# A minibinder against Excinuclease ABC subunit A

Our target was Excinuclease ABC subunit A, from Pseudomonadota.

Target sequence: MSIRSFLPAALIALATAFTAAPAHADPCEDIAKQLAGQIDGLKVNFSAANITYLTHPAAKELSLGCRGKDYSIELFAKTDRKMKPEFFNLVGSATALVFTVPKDDATTGTSRCLKRMGILRGNTITMRYRRLNLECTRNKADASITVRRGKNE

Starting binder: MREVREILERYGFSEEIVELFEMMFEQIFRMYKPYAKELSPEIIEEIRRNFEDLFMLMKKLVGEAGEGISEEEVKRAIDELERLFLRRLQ

Co-folded model of the target and the binder:
């Protein structure tokens, strides 16, 4: 008398459809989504060539660059030469989020860089503040700032 | 970057496309300027891929705008921008 064997209905198909992994997330796109979620009026526009372009009413241009395998991050913002308070606030808020630094430090450093341009110091300022490397420029029409993370001392 | 504008205008791109690509060229250049003294083959390949992305984007925009600029002309324009970029970076 043989005991009935149940069919091993667990032919679990070893053809796991490895669905093609989704395209790897661009770290600039992830950071840009965070900025858009945290900063009123900031929107993600498009990405090309490892740069994510953003829009905000306080800026003529706003972008986030993430270069290479190291994902070196660069924040760029441009506005009219006469810089309004809204621009300083935008730059400070974005810098704090992008570089994970206290808002007061980001605001102080970026504002200092932008405000130092003048007759005595010229139209291009390069400075370091709280592990941020900042470059500010202006011309007849515009003022701009580039923020990068500085190396540890 | 007046040279970028001069190149693009020679091919007859619209002012909107010229302004956009001049802006993008400047942003890409700013991103790579700190590495100009140490251009490894890996960084050069990243730059080439960035200009491939620009080629694909310009092709799309020209097609959507209904401009009569051929894909071959788009490719030549982007190749000129890439050569200018590498020359200026070095």
């Amino acid at each position: 008398m043989s005991i009935r064997s149940f069919l091993p209905a667990a032919l679990i198909a070893l053809a796991t459809a490895f669905t093609a992994a989704p395209a790897h997330a661009d770290p600039c796109e992830d950071i840009a989504k965070q900025l858009a979620g945290q900063i009123d009026g900031l929107k993600v526009n498009f990405s090309a060539a490892n740069i994510t372009y953003l829009t905000h009413p306080a800026a003529k241009e706003l972008s986030l660059g993430c270069r290479g395998k190291d994902y070196s991050i660069e924040l760029f913002a441009k506005t009219d030469r006469k810089m309004k308070p809204e621009f300083f606030n935008l730059v400070g808020s974005a810098t704090a989020l992008v570089f994970t630094v206290p808002k007061d430090d980001a605001t102080t450093g970026t504002s200092r860089c932008l405000k130092r341009m003048g007759i005595l110091r010229g139209n291009t300022i390069t400075m370091r503040y709280r592990r941020l490397n900042l470059e500010c420029t202006r011309n007849k029409a515009d003022a701009s700032i580039t923020v990068r993370r500085g190396k540890n001392e | 970057m007046r040279e970028v504008r001069e190149i693009l205008e020679r091919y007859g791109f619209s002012e909107e496309i010229v302004e956009l690509f001049e802006m993008m060229f400047e942003q890409i250049f700013r991103m790579y300027k700190p590495y100009a003294k140490e251009l490894s083959p890996e960084i050069i390949e990243e730059i080439r891929r960035n200009f491939e992305d620009l080629f694909m984007l310009m092709k799309k925009l020209v097609g959507e705008a209904g401009e009569g600029i051929s894909e071959e002309e788009v490719k030549r324009a982007i190749d000129e921008l890439e050569r200018l970029f590498l020359r200026r970076l070095q």

All the structures and outcomes here were computed, not measured in an assay.

## Helix 2 at positions 30 and 31

We began with R to Q at position 30, in the binder's helix 2, and the call was that predicted binding went down. Arginine had rested against the target's E74, F76 and T146. Glutamine kept only a backbone hydrogen bond with target R148, probably lacking the reach to cover that patch. Binder Q27 also lost its hydrogen bond to target E61. The starting design remained the current lead.

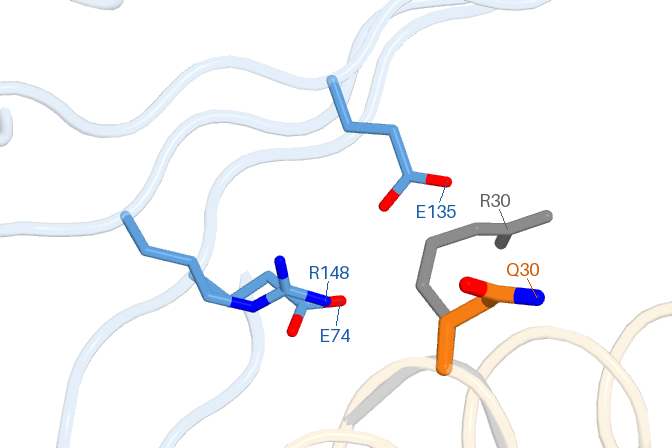
R to Q at position 30 near target E74, E135 and R148, with the old side chain gray, the new one orange and target residues blue. In every panel, a dashed line is a polar contact in that particular model; a bond that most other predictions lack is treated as absent in the text.

Next door, M to L at position 31 strengthened predicted binding. Methionine had touched the target's I51, G65 and R67; leucine kept those and added N50 and C66. Its branched, nonpolar shape seems to have fitted this spot more snugly. Nearby, binder Q27 replaced I28 against target I51, binder Y32 gained a hydrogen bond to target N50, and binder L54 met target A49. This became the current lead.

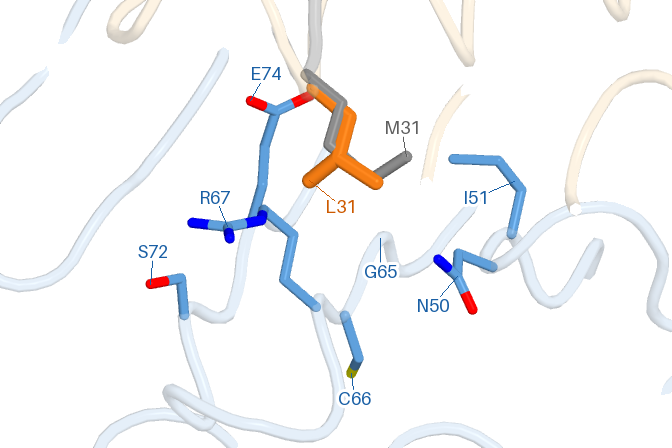
M to L at position 31, with target N50, I51, G65, C66 and R67.

## Helix 4, the patch at target F46, and helix 3

For K to R at position 75, in helix 4, the computed result was near parity with the current lead. Neither positively charged side chain made lasting contact with the target, and lysine stayed.

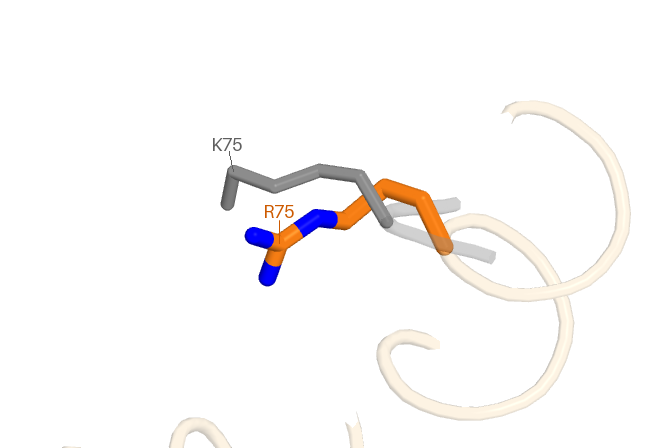
K to R at position 75, with no target residue close enough to draw.

Introducing M to L at position 24, in helix 2, sharply decreased predicted affinity. Methionine had lain against the target's aromatic F46 and Y53. The variant could not be placed reliably on the target, so we had no new contacts to read. Perhaps those rings needed methionine's longer, flexible chain. The swap that helped at position 31 was rejected here.

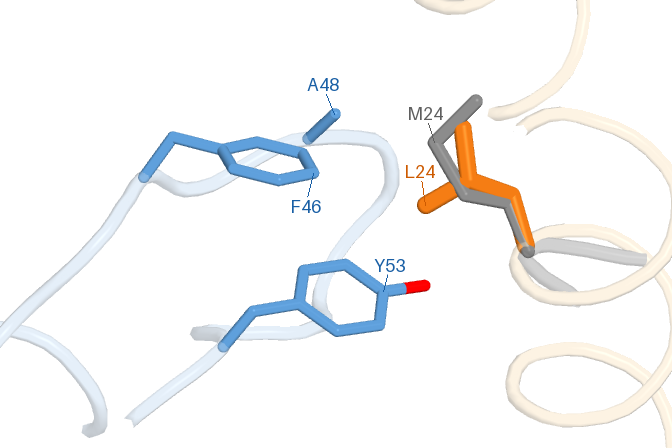
M to L at position 24, laid onto the earlier pose beside target F46, A48 and Y53.

The call for L to V at position 61, in helix 3, was that predicted binding stayed about flat. Neither leucine nor the smaller valine consistently touched the target, and the current lead stood.

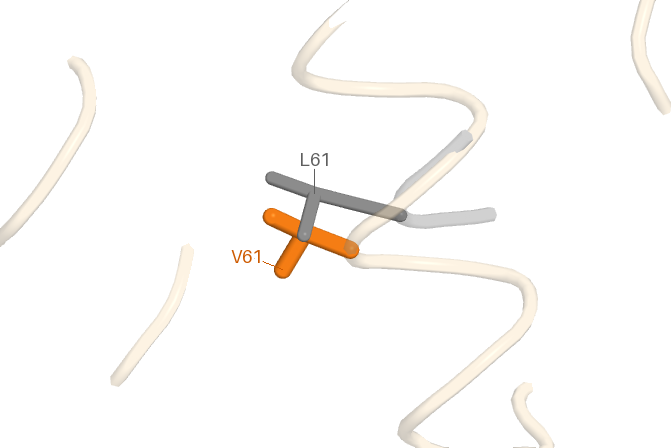
L to V at position 61, with no target residue within drawing range.

## Helix 3 beside target A49

The mutation D to W at position 53 greatly weakened predicted binding. Aspartate had sat against target A49, in a loop, whereas tryptophan leaned on A48. Binder M56 picked up target F18, but binder I28 and L54 both lost A49. The bulky ring may have pried apart a close fit around that small alanine, and it was dropped.

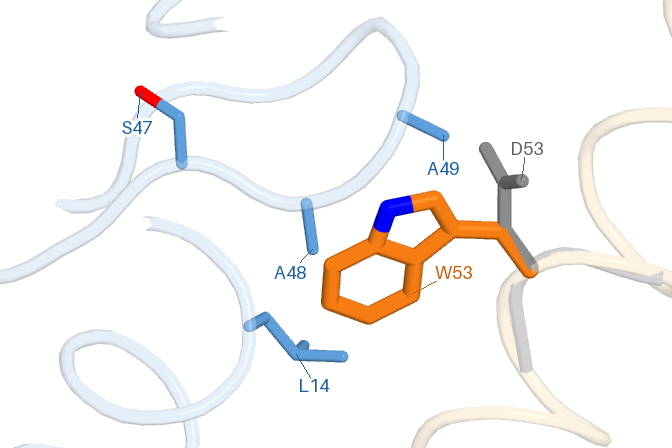
D to W at position 53, with target L14, S47, A48 and A49.

At the same site, introducing D to E at position 53 increased predicted affinity. In the current lead, aspartate had merely touched target A49. Glutamate formed a hydrogen bond to its backbone, as aspartate had in the starting design. An extra methylene plausibly let the same acidic group reach more comfortably. We carried E53 forward alongside L31.

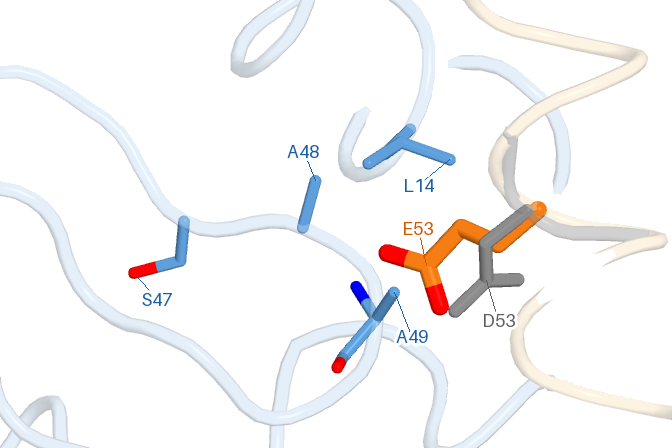
D to E at position 53, with target L14, S47, A48 and A49.

## Along helix 2

When we examined E to G at position 16, modelled binding was about level with the current lead. Neither residue engaged the target steadily. Glycine often destabilizes helices, but no clear penalty showed here. Glutamate stayed.

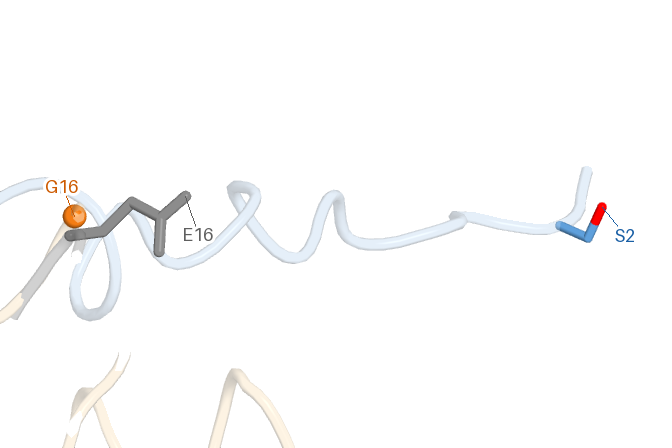
E to G at position 16, with target S2.

For L to Q at position 31, the call was that predicted binding fell steeply. Glutamine still touched the target's I51, G65 and R67, and even hydrogen-bonded to the R67 backbone, but it gave up N50 and C66. Binder Q27 also lost target I51, and binder R30 lost target E74 and T146. Burying an amide means stripping water from it, and the new bond apparently could not repay that cost and the lost packing. We kept leucine.

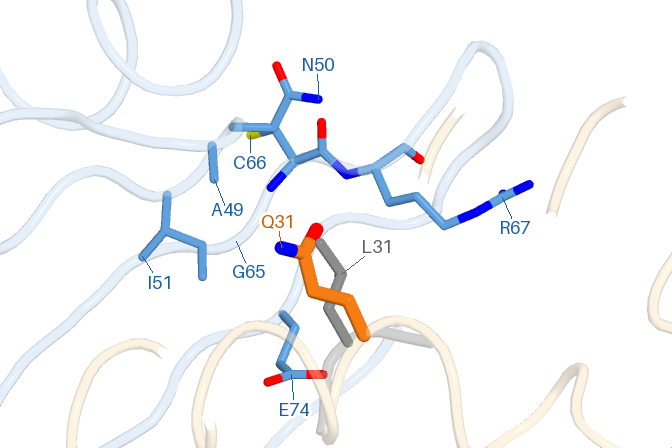
L to Q at position 31, with target N50, I51, G65, C66 and R67.

In the next round, I to W at position 28 weakened modelled binding by a wide margin. Like isoleucine, tryptophan touched target A49, and it added a hydrogen bond to that residue's backbone. Binder E46 gained one to target N50 as well. However, binder P34 lost target R148, and binder E26 came close to target E61, another negative charge. Accommodating the large ring probably strained the wider interface, and isoleucine stayed.

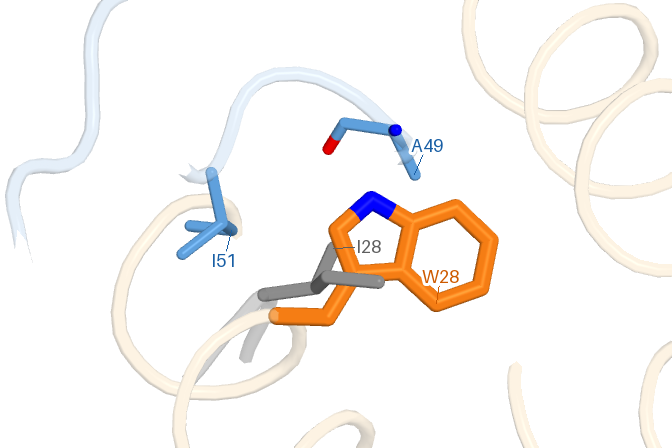
I to W at position 28, with target A49 and I51.

## Around the target's R67 and F76

Introducing E to I at position 46, in helix 3, decreased predicted affinity. Glutamate had lain against target R67 and formed a salt bridge with it. Isoleucine only grazed the target's N50 and K69, and binder L54 lost target A49. This positively charged loop likely preferred an acidic partner, so the current lead held.

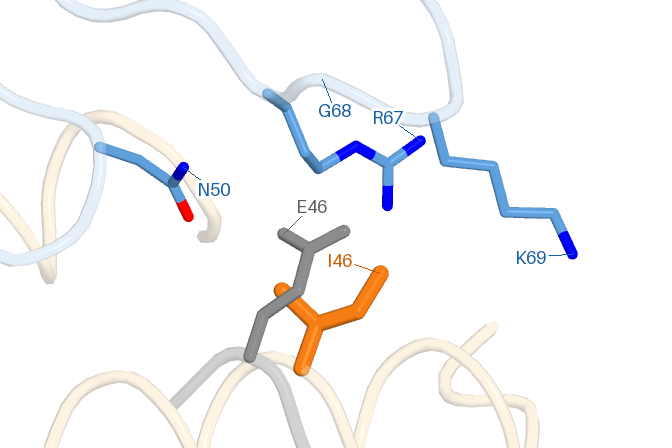
E to I at position 46, with target N50, R67, G68 and K69.

Back in helix 2, R to V at position 30 gave a loss in computed binding. Valine retained target T146 and the backbone hydrogen bond with R148, but lost E74 and F76, while binder Q27 lost target I51. New salt bridges, from binder E26 to target K78 and binder K33 to target E135, did not make up the difference. As with glutamine, a shorter side chain seemed unable to span the patch. Arginine stayed.

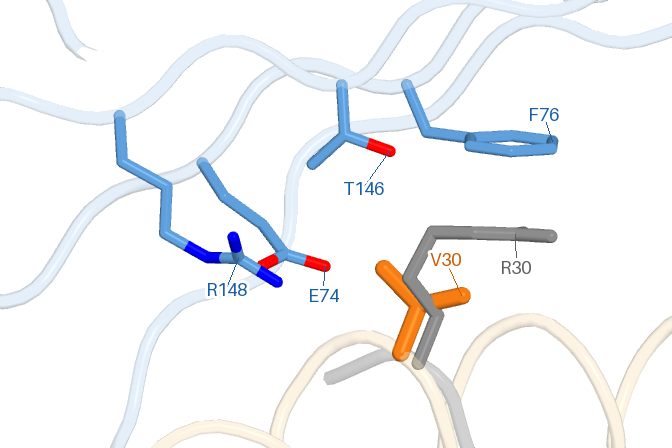
R to V at position 30, with target E74, F76, T146 and R148.

## The target's stretch from F46 to Y53

The call for E to F at position 53 was that predicted binding went far down. The hydrogen bond to the target's A49 backbone vanished, phenylalanine settled against A48, and binder I28 and L54 again lost A49. This echoed tryptophan, suggesting that aromatic bulk fitted poorly here. We kept glutamate.

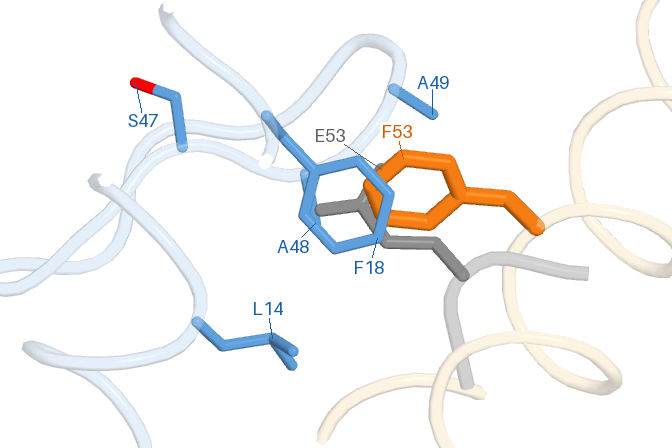
E to F at position 53, with target L14, F18, S47, A48 and A49.

A turn away on helix 3, N to R at position 50 greatly weakened predicted binding. The binder's asparagine had touched target A49 and hydrogen-bonded to the target's own N50. Arginine touched both and bonded to the backbones of target A49 and C66, but the binder shifted. Despite new contacts elsewhere, binder Q27 lost the target's Y53, F76 and E61. The long side chain may have made its bonds at the expense of helix 2, and it was set aside.

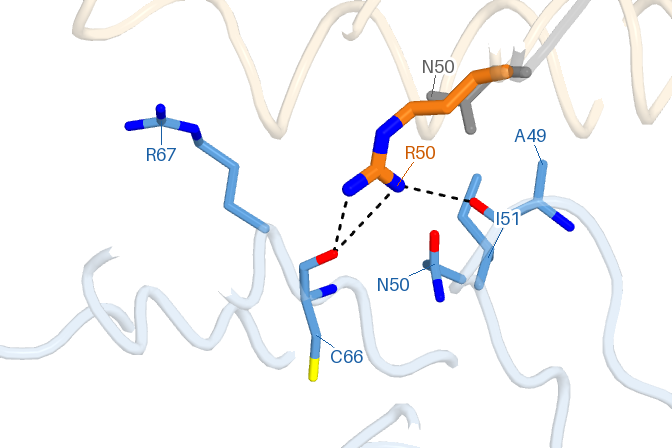
N to R at binder position 50, with target A49, N50, I51, C66 and R67.

We then examined M to P at position 24, and the result was a large loss in modelled binding. Proline kept target Y53 but lost F46. Further along, binder Q27 lost its hydrogen bond to target E61, and binder R30 lost target E74 and T146. Proline is short and cannot donate a helical backbone hydrogen bond, so it probably both reduced packing and distorted helix 2. Methionine stayed.

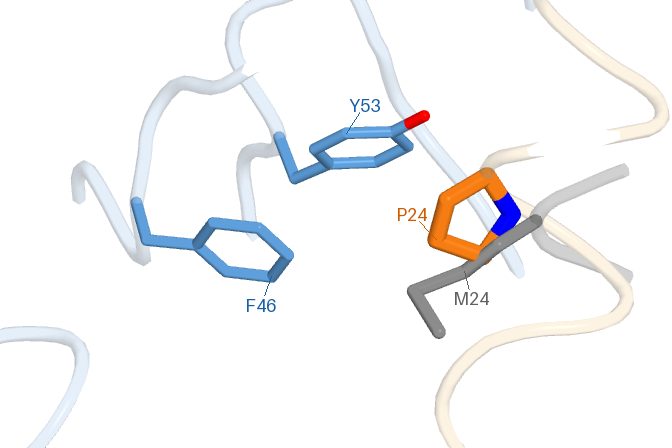
M to P at position 24, with target F46 and Y53.

Introducing N to F at position 50 severely decreased predicted affinity. No trustworthy bound arrangement emerged, so contacts could not settle why. Phenylalanine's ring cannot replace the hydrogen bond to target N50 and, like arginine, may have been too large. We kept asparagine.

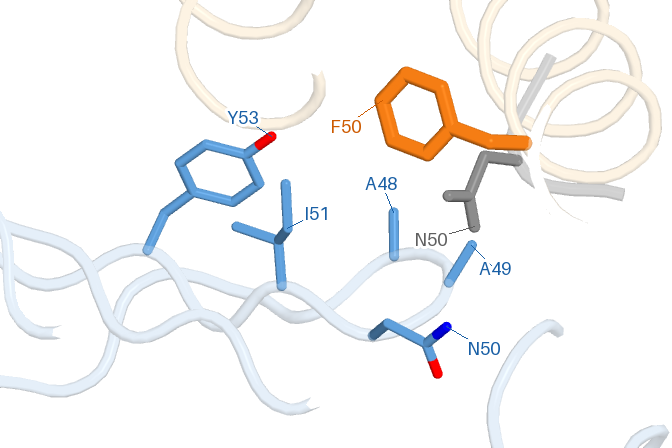
N to F at binder position 50, laid onto the earlier pose beside target A48, A49, N50, I51 and Y53.

## Further along helix 3

For L to I at position 61, the call was that predicted binding remained essentially flat. As with valine, there was no persistent target contact before or after, and leucine stayed.

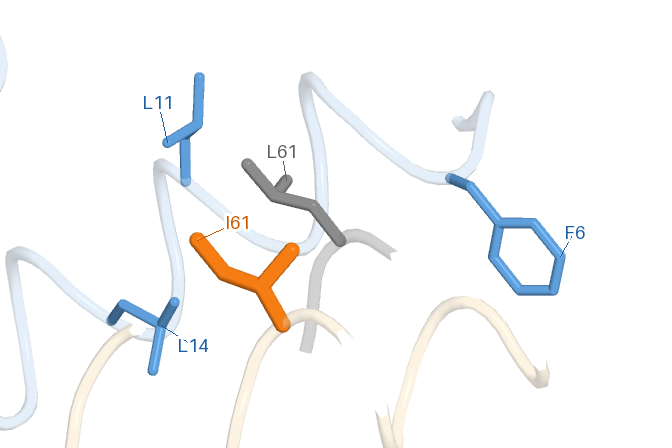
L to I at position 61, with target F6, L11 and L14.

## The whole interface

The best design carried two mutations, M to L at position 31 and D to E at position 53. Its predicted binding was far better than that of the starting design, and its interface was modelled with confidence.

Final binder: MREVREILERYGFSEEIVELFEMMFEQIFRLYKPYAKELSPEIIEEIRRNFEELFMLMKKLVGEAGEGISEEEVKRAIDELERLFLRRLQ

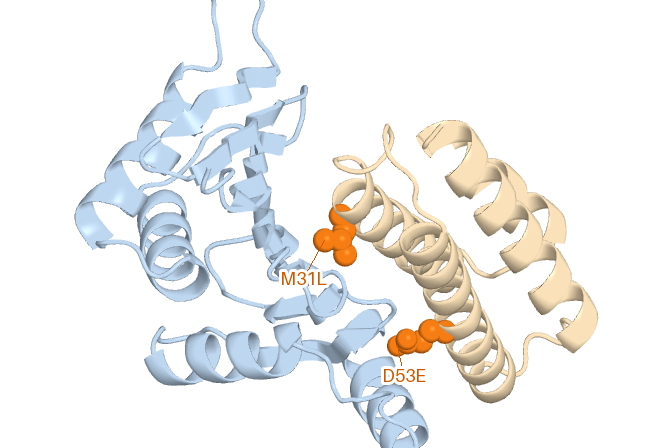
The final complex, with the target pale blue, the binder pale orange and the side chains that differ from the start as orange spheres.

So what did this target want? On binder helix 2, the predictions favored flexible M24 against target F46 and Y53, long R30 across target E74, F76 and T146, and nonpolar L31 against target I51 and G65 through R67. Between them, binder Q27 hydrogen-bonded to target E61 and S63. It was never mutated, but several losses in predicted binding came with disruption of its contacts.

Around the target's A49 loop, the predictions favored a modestly sized I28, a small, polar N50, and an E53 able to reach the target backbone. They also favored acidic E46 on the binder opposite target R67. The mutations tried at binder positions 16, 61 and 75 made little difference.

The predictions disfavored bulky replacements at binder positions 28, 50 and 53, shorter side chains at 30, a polar amide at 31, a nonpolar residue at 46, and leucine or proline at 24. New hydrogen bonds and salt bridges often came in designs that fared worse, so each had to be weighed against the contacts lost elsewhere.